# Predicted interface effects of mutations in a minibinder against an OmpH family protein

The target is an OmpH family outer membrane protein from Flavobacteriales, and the sequence may be one domain of it.

Target sequence: MKQLVAIVCVGLVGFANAQSTSKDVEVYERYENGELVEQRQSATENGKPIENFDFEEMKRKMLAKSAEMDTKLKEMEARMKERSAKMSLDMDKRMKQMEQRMADMEKRSEEMHQRLDQRMKEVESQSEEKANAQPKQTPLPQEEPVQMKNTGNLKFT

Starting design, a 75-residue minibinder: SFLADIRAMFRDVLENEEVVMSVESPLGDWVQRIVLIRRRGGRYLFVYEIGNEDERVRFGIETDDPDEIIRRLRQ

Predicted starting complex, target first:
């Protein structure tokens, strides 16, 4: 039973291999900042490695045939440029929106500080008027309700 | 299919990545195939294949500079 299952599995894999081309050449190159950083090459015939395969000659043959695809290459280049331009426009829009939000936040912060300053001036004027209008013998005993002994933490985040 | 083969070969890099262009063009007894995939981070994977029933030659270039693809194919 296990041999039969293995034969069926190998047959399925063998069927996939049997539908492969008899000669299979693959070249992969990865570039970063214009430098080749990874390269993989494989050449097989009937599933067996081809010794001393000339990958450079094969690349030259493929480049020679690529001339018939020049129209497709031009279309591909246009699509890549269009996508890059769209992304750049979207980033510019997002940056302008962020700049506006930051400007609005600064304006609101300035307005809040101005209101606090005005309120502090009003409190000072009321205290001066109250002191001038009242006899000087009544500094209210405000030492009782003001302090909270329990809160000793003065370092806040 | 060609696209399915490319996805199987680069499976860990093709999940959710956009196929920008996929073209087949006959050439006598040969078939020329192009796939351009936009990968995460703005990288491009270009695959060029020429093949028939007996032979297949596949060439893949991955780069962060799309002009690099064009320059190498026009050599």
């Amino acid at each position: 039973m296990k041999q039969l299952v293995a034969i069926v599995c190998v047959g399925l894999v063998g069927f996939a291999n049997a539908q492969s081309t008899s000669k299979d050449v693959e070249v992969y190159e990865r570039y970063e900042n214009g430098e080749l950083v990874e390269q993989r090459q494989s050449a097989t015939e009937n599933g067996k490695p081809i010794e001393n395969f000339d990958f450079e000659e094969m690349k030259r043959k493929m480049l020679a045939k690529s001339a018939e695809m020049d129209t497709k290459l031009k279309e591909m280049e246009a699509r890549m440029k269009e996508r890059s331009a769209k992304m750049s426009l979207d980033m510019d829009k997002r940056m302008k929106q962020m700049e506006q939000r930051m400007a609005d936040m600064e304006k609101r912060s300035e307005e809040m500080h101005q209101r606090l300053d005005q309120r502090m001036k009003e409190v000072e004027s009321q205290s001066e008027e109250k002191a001038n209008a009242q006899p000087k013998q009544t500094p209210l005993p405000q030492e009782e309700p003001v302090q909270m002994k329990n809160t000793g933490n003065l370092k806040f985040t | 299919s060609f696209l399915a083969d490319i996805r199987a070969m680069f499976r860990d890099v093709l999940e959710n990545e956009e196929v920008v262009m996929s073209v087949e063009s006959p050439l006598g007894d040969w078939v020329q195939r192009i796939v351009l995939i936009r990968r995460r981070g703005g990288r491009y994977l270009f695959v060029y294949e020429i093949g028939n029933e007996d032979e297949r030659v596949r060439f893949g270039i991955e780069t962060d500079d799309p002009d690099e693809i064009i320059r190498r194919l026009r050599q």

All structures and binding effects described here are computed predictions, and none has been measured.

## Strands 4 and 1 beside the target helix

The first mutant carries V57->N, in the binder's strand 4. V57 sits against V25 in a target strand and against M58 and M62 on a target helix, so the mutation puts a polar amide where a greasy side chain was. The mutant is predicted to bind more tightly than the starting design and becomes the working design. N57 keeps its contact with M62 but no longer reaches V25 or M58. The contacts therefore show a loss, and they don't explain the gain.

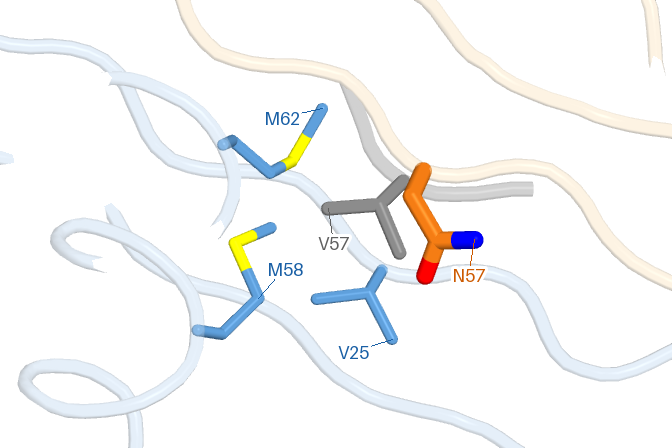
The mutation V57->N, with the old side chain in gray, the new one in orange and target residues V25, M58 and M62 in blue. Only one of the repeated predictions is pictured each time, with dashes for its possible hydrogen bonds; a bond that most other predictions lack is treated as absent in the text.

The next mutation is S25->T, in strand 1. S25 only comes near the target's M69, without a firm contact. With threonine there, the modelled interaction gets stronger, and T25 joins the working design. T25 hydrogen-bonds to the target's K72, as does the binder's Q32, while Y48 gains a hydrogen bond to the backbone of M62. The binder's V23 loses its contact with K72. Threonine keeps serine's hydroxyl and adds a methyl group, so the new polar contact with lysine is a plausible source of the gain.

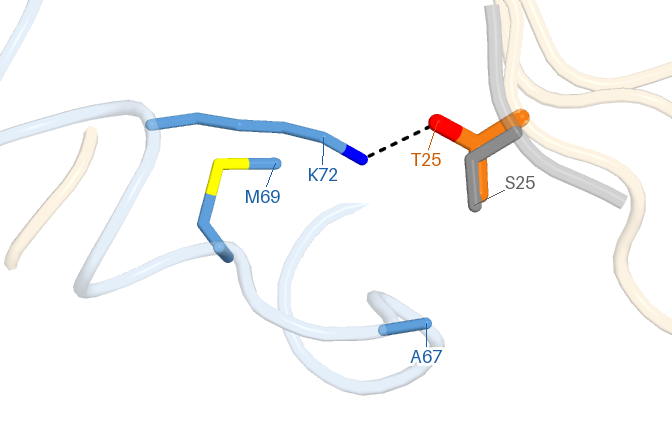
The mutation S25->T beside target residues A67, M69 and K72.

## The sheet face and the loop before strand 4

A triple mutant combines I34->L in strand 2 with R43->L and Y44->S in strand 3. In the working design, I34 lies against the target's M69 and K72, and Y44 against M80. R43 hydrogen-bonds to the backbone of Y31, although it also sits near the like charge of R30. The triple mutant is predicted to bind more weakly, so the working design stays as it was. L34 keeps M69 only, and neither L43 nor S44 holds a steady target contact. Losing a polar contact at 43 and an aromatic one at 44 may both contribute, but the mutations were made together and their shares can't be separated.

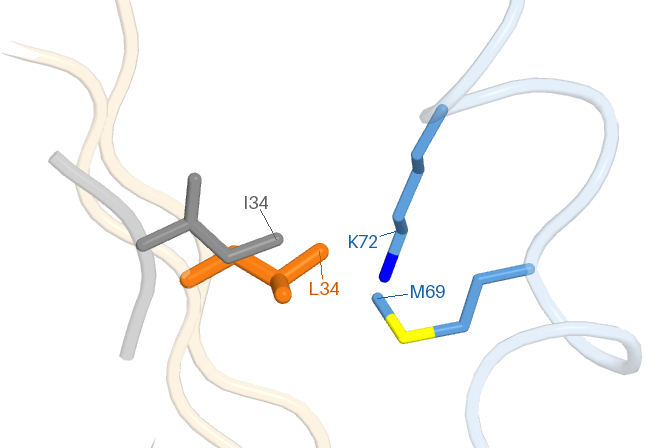
The mutation I34->L beside target residues M69 and K72.

In the loop leading into strand 4, the mutation D54->G removes a whole side chain. D54 meets the target through its backbone, which pairs with the backbone of K23. The predicted binding is about the same, and the working design is kept. G54 makes the same backbone hydrogen bond, which suggests that the acidic side chain contributes little here.

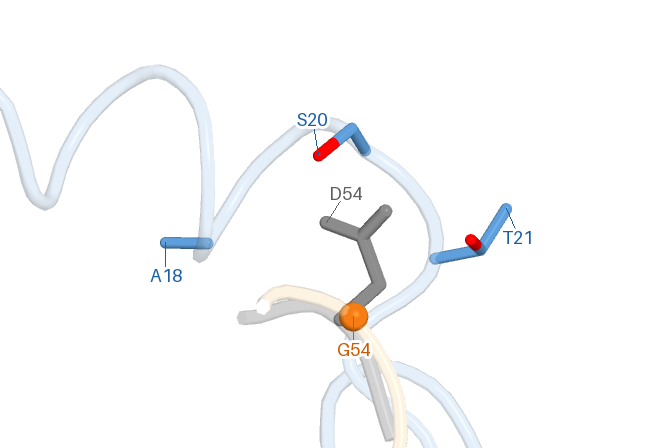
The mutation D54->G, with target residues A18, S20 and T21.

Q32->H tests strand 2. Q32 hydrogen-bonds to the target's S66 and K72. The mutation leaves the modelled interaction essentially unchanged, and Q32 stays. H32 rests on M69 instead, while T25 loses its hydrogen bond to K72 and Y48 its bond to the backbone of M62. In partial exchange, V23 touches K72, T25 touches M69 and I34 touches L73. The likely reading is that new nonpolar contacts offset the lost polar ones.

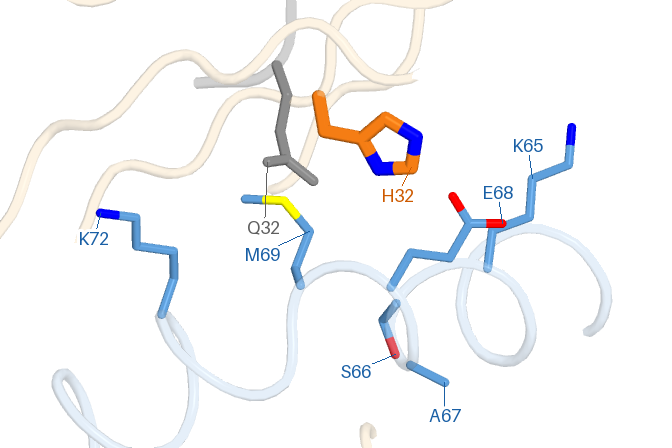
The mutation Q32->H, with target residues K65, S66, A67, E68, M69 and K72.

## From the sheet face to the binder's C-terminus

Another triple mutant joins L36->Q in strand 2, D54->E in the loop and E62->D in strand 4. L36 covers the target's M76 and M80, and D54 pairs through its backbone with K23. E62 hydrogen-bonds to Y28, lies against Y28 and R30, and pairs through its backbone with E29 and Y31. This mutant is predicted to bind more weakly and is set aside. The whole pose shifts. Q36 has no steady target contact, while E54 keeps its backbone bond to K23 and adds backbone bonds to S22. D62 loses the hydrogen bond to Y28 but forms a salt bridge with R30. A polar side chain in place of leucine beside two methionines is a reasonable suspect, though the other mutations and the shift prevent a firm assignment.

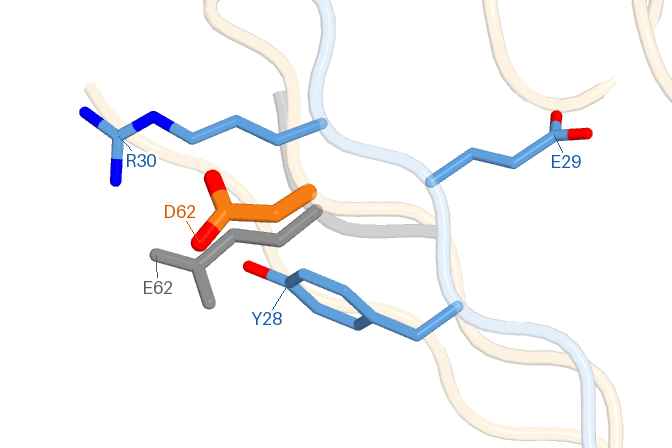
The mutation E62->D, with the old binder laid onto the new pose and target residues Y28, E29 and R30 drawn.

The next mutant carries V19->P in the loop before strand 1, Y48->W in strand 3 and Q75->A at the C-terminus. Neither V19 nor Q75 touches the target. Y48 lies against M62, L63 and M69 and hydrogen-bonds to the backbone of M62. Together the three mutations give a mutant predicted to bind more tightly, and it becomes the working design. The pose shifts again. W48 keeps M62 and L63, P19 still touches nothing, and the backbone of A75 hydrogen-bonds to K59. Elsewhere F2 now reaches L63 and L27 reaches M69, while F10 leaves Y28, E18 loses its salt bridge with R83 and V20 its backbone bond to R79. Tryptophan's large aromatic surface suits this greasy patch, but no mutant separates it from the other two mutations.

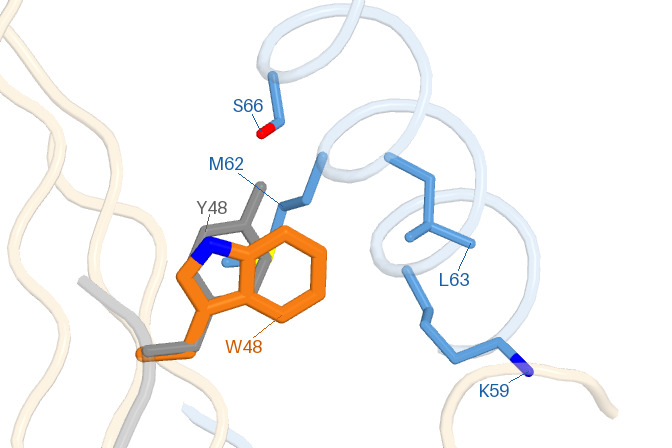
The mutation Y48->W, with the old binder laid onto the new pose and target residues K59, M62, L63 and S66 drawn.

## Strand 1 and helix 2

S22->A removes a hydroxyl from strand 1 at a position with no steady target contact. The predicted binding doesn't change appreciably, and the working design stands. A22 touches nothing either, so the hydroxyl appears to matter little to the interface.

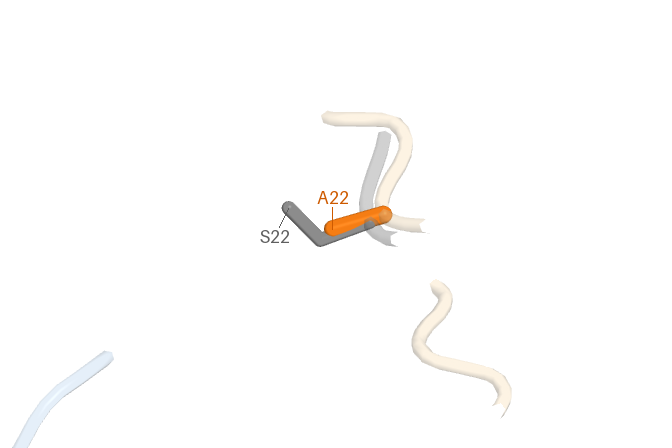
The mutation S22->A, with no target residue close enough to be drawn.

The same S22->A is then combined with L27->V in strand 1 and R72->Q in helix 2. L27 lies against the target's M69 and K72. R72 forms salt bridges with E29 and E56, and its backbone hydrogen-bonds to K59, whose like charge is close by. The modelled interaction again stays about the same, so none of the three is adopted. V27 keeps M69 and K72 and adds L73, while Q72 swaps the salt bridges for a hydrogen bond to Y31 and contact with its ring. The new contacts may compensate for the lost charge pairing.

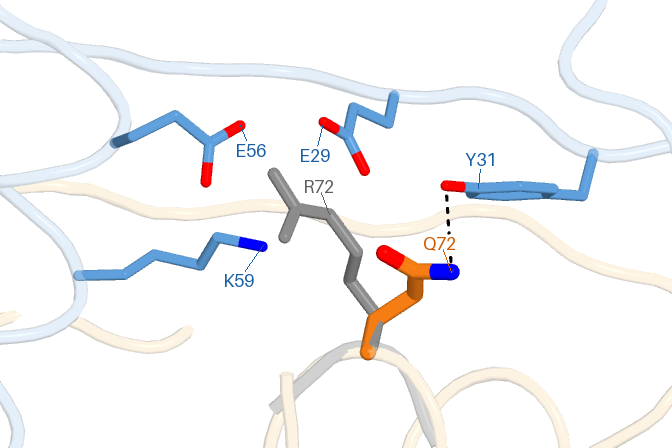
The mutation R72->Q, with target residues E29, Y31, E56 and K59.

## The glycine in strand 4

G60->F places a large aromatic side chain in strand 4. G60 pairs with the target through its backbone alone, hydrogen-bonding to the backbones of V27 and E29. The predicted binding is about the same, and glycine is retained. F60 keeps both backbone partners and adds contacts with E26 and Y28, yet this extra surface brings no predicted benefit. The contacts don't say why.

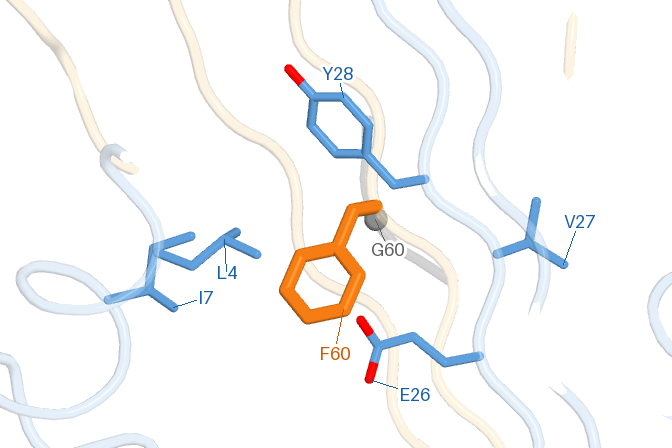
The mutation G60->F, with target residues L4, I7, E26, V27 and Y28.

G60->F returns alongside V20->E in strand 1 and V35->R in strand 2. Neither valine has a steady target contact, and G60 again offers only its backbone. This mutant, too, is predicted to bind about as well as the working design, which doesn't change. E20 and R35 touch nothing on the target, and F60 meets V8 and Y28 while keeping its backbone pairing. F2 loses L63 and R43 loses its hydrogen bond to the backbone of Y31, while R72 gains contacts with Y31. These gains and losses may balance.

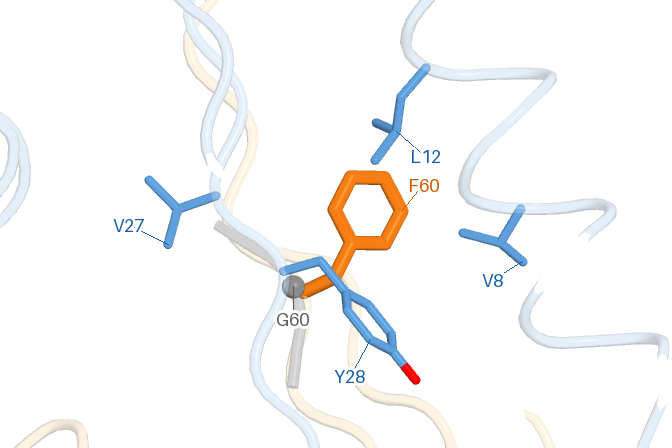
The mutation G60->F, made with V20->E and V35->R, beside target residues V8, L12, V27 and Y28.

## The start of helix 1

F2->A trims the aromatic ring near the binder's N-terminus, where F2 lies against the target's L63. The mutant is predicted to bind more weakly, and F2 remains. In a shifted pose, A2 only comes near R40, and L27 loses both M69 and K72. The binder's R7 gains a salt bridge with D24, but that doesn't restore the predicted binding. Alanine probably offers too little nonpolar surface to replace phenylalanine.

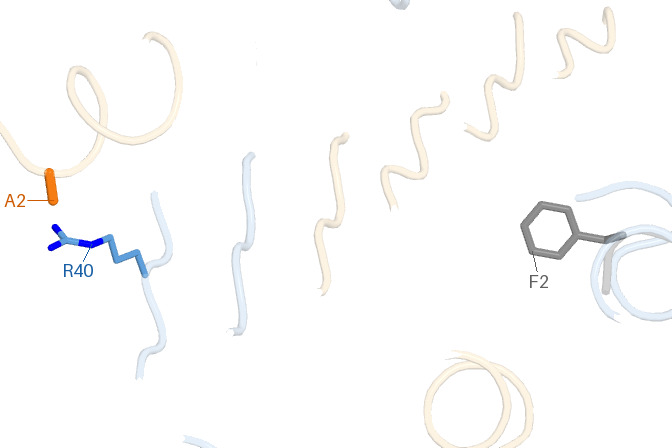
The mutation F2->A, with the old binder laid onto the new pose and target residue R40 drawn.

F2->V tests a side chain of intermediate size at the same position, where F2 meets L63. Here the modelled interaction holds level, and the working design is kept. V2 sits only loosely near L63 and S66, and the pose holds. Valine may retain enough nonpolar bulk where alanine does not.

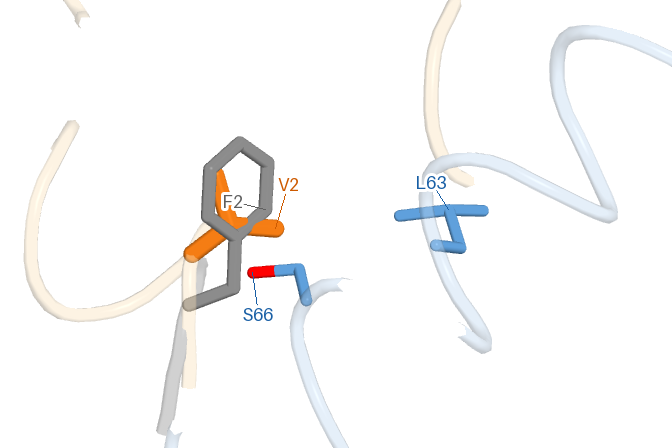
The mutation F2->V beside target residues L63 and S66.

## Strand 4 against the acidic target strand

A triple mutant in strand 4 carries R56->H, R58->I and F59->Y. R56 forms salt bridges with D24 and E26. R58 forms one with E26 and also touches V10 and F15, while F59 lies against V27, K59 and M62. The mutant is predicted to bind more weakly and is not carried forward. The backbone pairing of positions 56 and 58 survives, but all those salt bridges are gone. Y59 keeps the contacts of F59 and adds a hydrogen bond to E29. Removing two arginines together beside acidic residues is a plausible cause, although the pose also shifts and the mutations aren't separated.

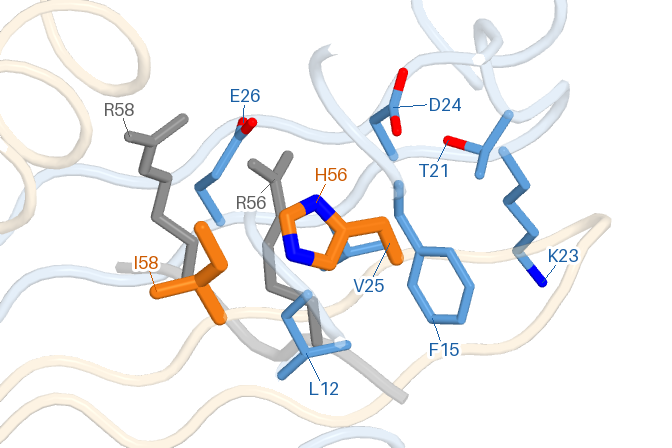
The mutations R56->H and R58->I, with target residues L12, F15, T21, K23, D24, V25 and E26.

E53->P changes the loop before strand 4. E53 only skirts S20 and T21 on the target. The predicted binding is about the same, so E53 stays. P53 sits equally loosely near the same residues, which fits a side chain with little role at the interface.

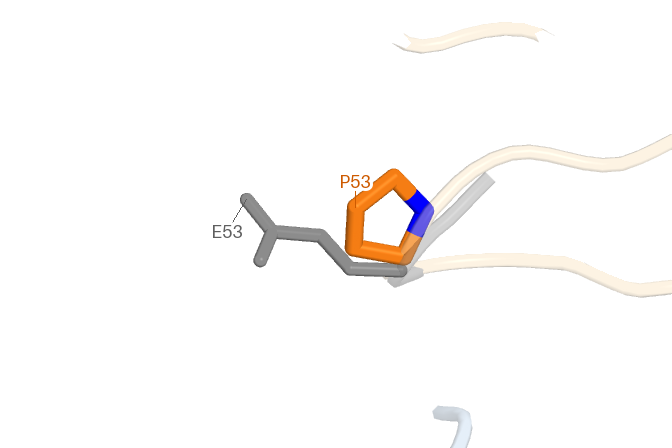
The mutation E53->P, with no target residue close enough to be drawn.

## Strand ends and arginine positions

L27->V and R72->Q reappear, now with E62->D. In the working design, L27 covers M69 and K72, R72 pairs with E29 and E56, and E62 hydrogen-bonds to Y28 and lies against Y28 and R30. This combination is predicted to bind more weakly and is rejected. V27 now only approaches K65, Q72 again contacts Y31, and D62 keeps every contact of E62. The earlier mutant with L27->V and R72->Q, but S22->A in place of E62->D, held level. The comparison points toward E62->D, yet its own contacts don't show why, and the pose has shifted.

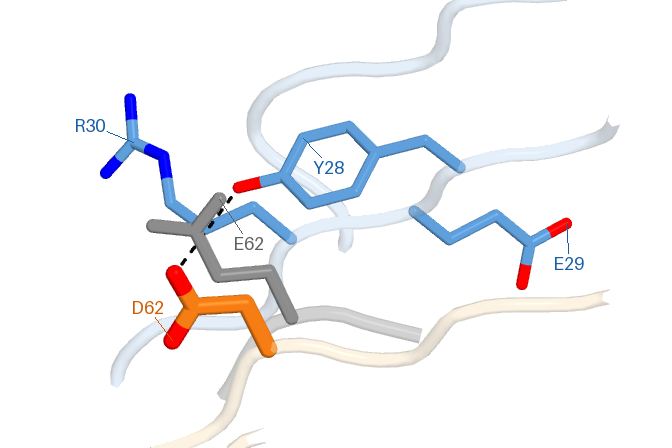
The mutation E62->D, with the old binder laid onto the new pose and target residues Y28, E29 and R30 drawn.

R43->F replaces a charged side chain in strand 3 with an aromatic one. R43 hydrogen-bonds to the backbone of Y31. The modelled interaction gets much weaker, and R43 is kept. The predicted placement of this mutant is too uncertain to read contacts from. Phenylalanine can't make arginine's side-chain hydrogen bond, but that alone may not account for so large a loss, since the mutant with V20->E, V35->R and G60->F also lacked this bond and held level.

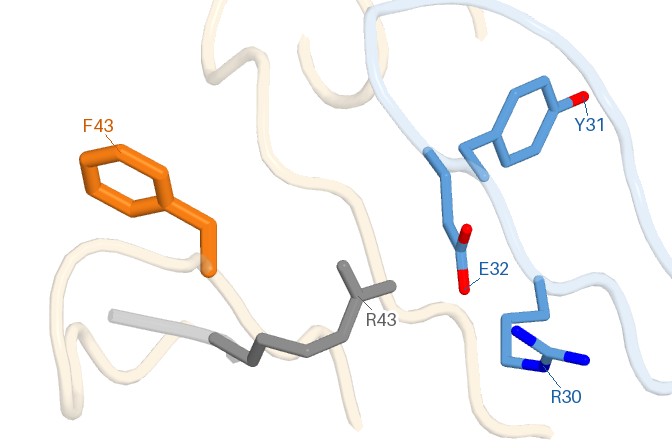
The mutation R43->F, with the mutant laid onto the earlier design's pose and target residues R30, Y31 and E32 drawn.

R58->H tests one strand 4 arginine by itself. R58 has its salt bridge with E26, its contacts with V10 and F15, and its backbone pairing with V25 and V27. The predicted binding is about the same, and R58 stays. H58 keeps the backbone pairing and still touches E26, but loses the salt bridge, V10 and F15. The remaining contacts, with R56 still in place, may be enough.

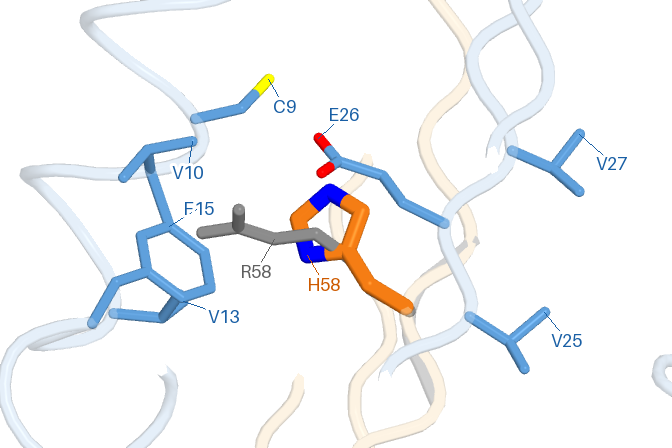
The mutation R58->H, with target residues C9, V10, V13, F15, V25, E26 and V27.

The best design overall is therefore the working design with V57->N, S25->T, V19->P, Y48->W and Q75->A. It is predicted to bind far more tightly than the starting design.

Final design: SFLADIRAMFRDVLENEEPVMSVETPLGDWVQRIVLIRRRGGRYLFVWEIGNEDERNRFGIETDDPDEIIRRLRA

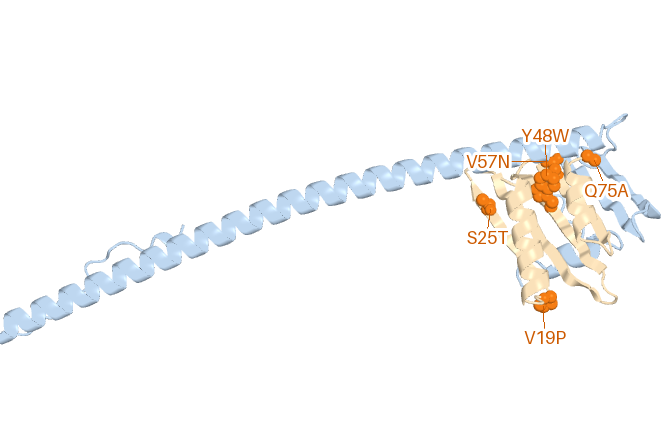
The whole final complex, with the target in pale blue, the binder in pale orange and the side chains that differ from the start shown as orange spheres.

## What this target wants from a binder

The predictions favor a binder whose strand 4 runs along the target strand from K23 to Y31. Positions 54, 56, 58, 60 and 62 carry that pairing through their backbones, which survives every side-chain change tried there. At 60, phenylalanine adds contacts without a predicted gain, so glycine is sufficient.

Arginines at 56 and 58 suit the acidic D24 and E26. Histidine at 58 alone is tolerated, but replacing both arginines, together with a change at 59, is unfavorable. Glutamate is the safer choice at 62, because both mutants carrying aspartate there are predicted to be weaker, though always with other mutations present.

Against the helix around M62, L63 and M69, nonpolar side chains at 2, 27, 48 and 50 form the main patch. Position 2 needs more bulk than alanine, and valine suffices. Tryptophan at 48 belongs to a favorable combination, but its own share is unknown. Asparagine at 57 and threonine at 25 are each favored on their own, so a polar side chain can suit the edge of this patch. Threonine's hydrogen bond to K72 is absent from the final model, which leaves its lasting role uncertain.

Arginine should stay at 43, where phenylalanine is strongly disfavored and leucine appears in a weaker combination. Changes at 22 and 53, by contrast, have little predicted effect.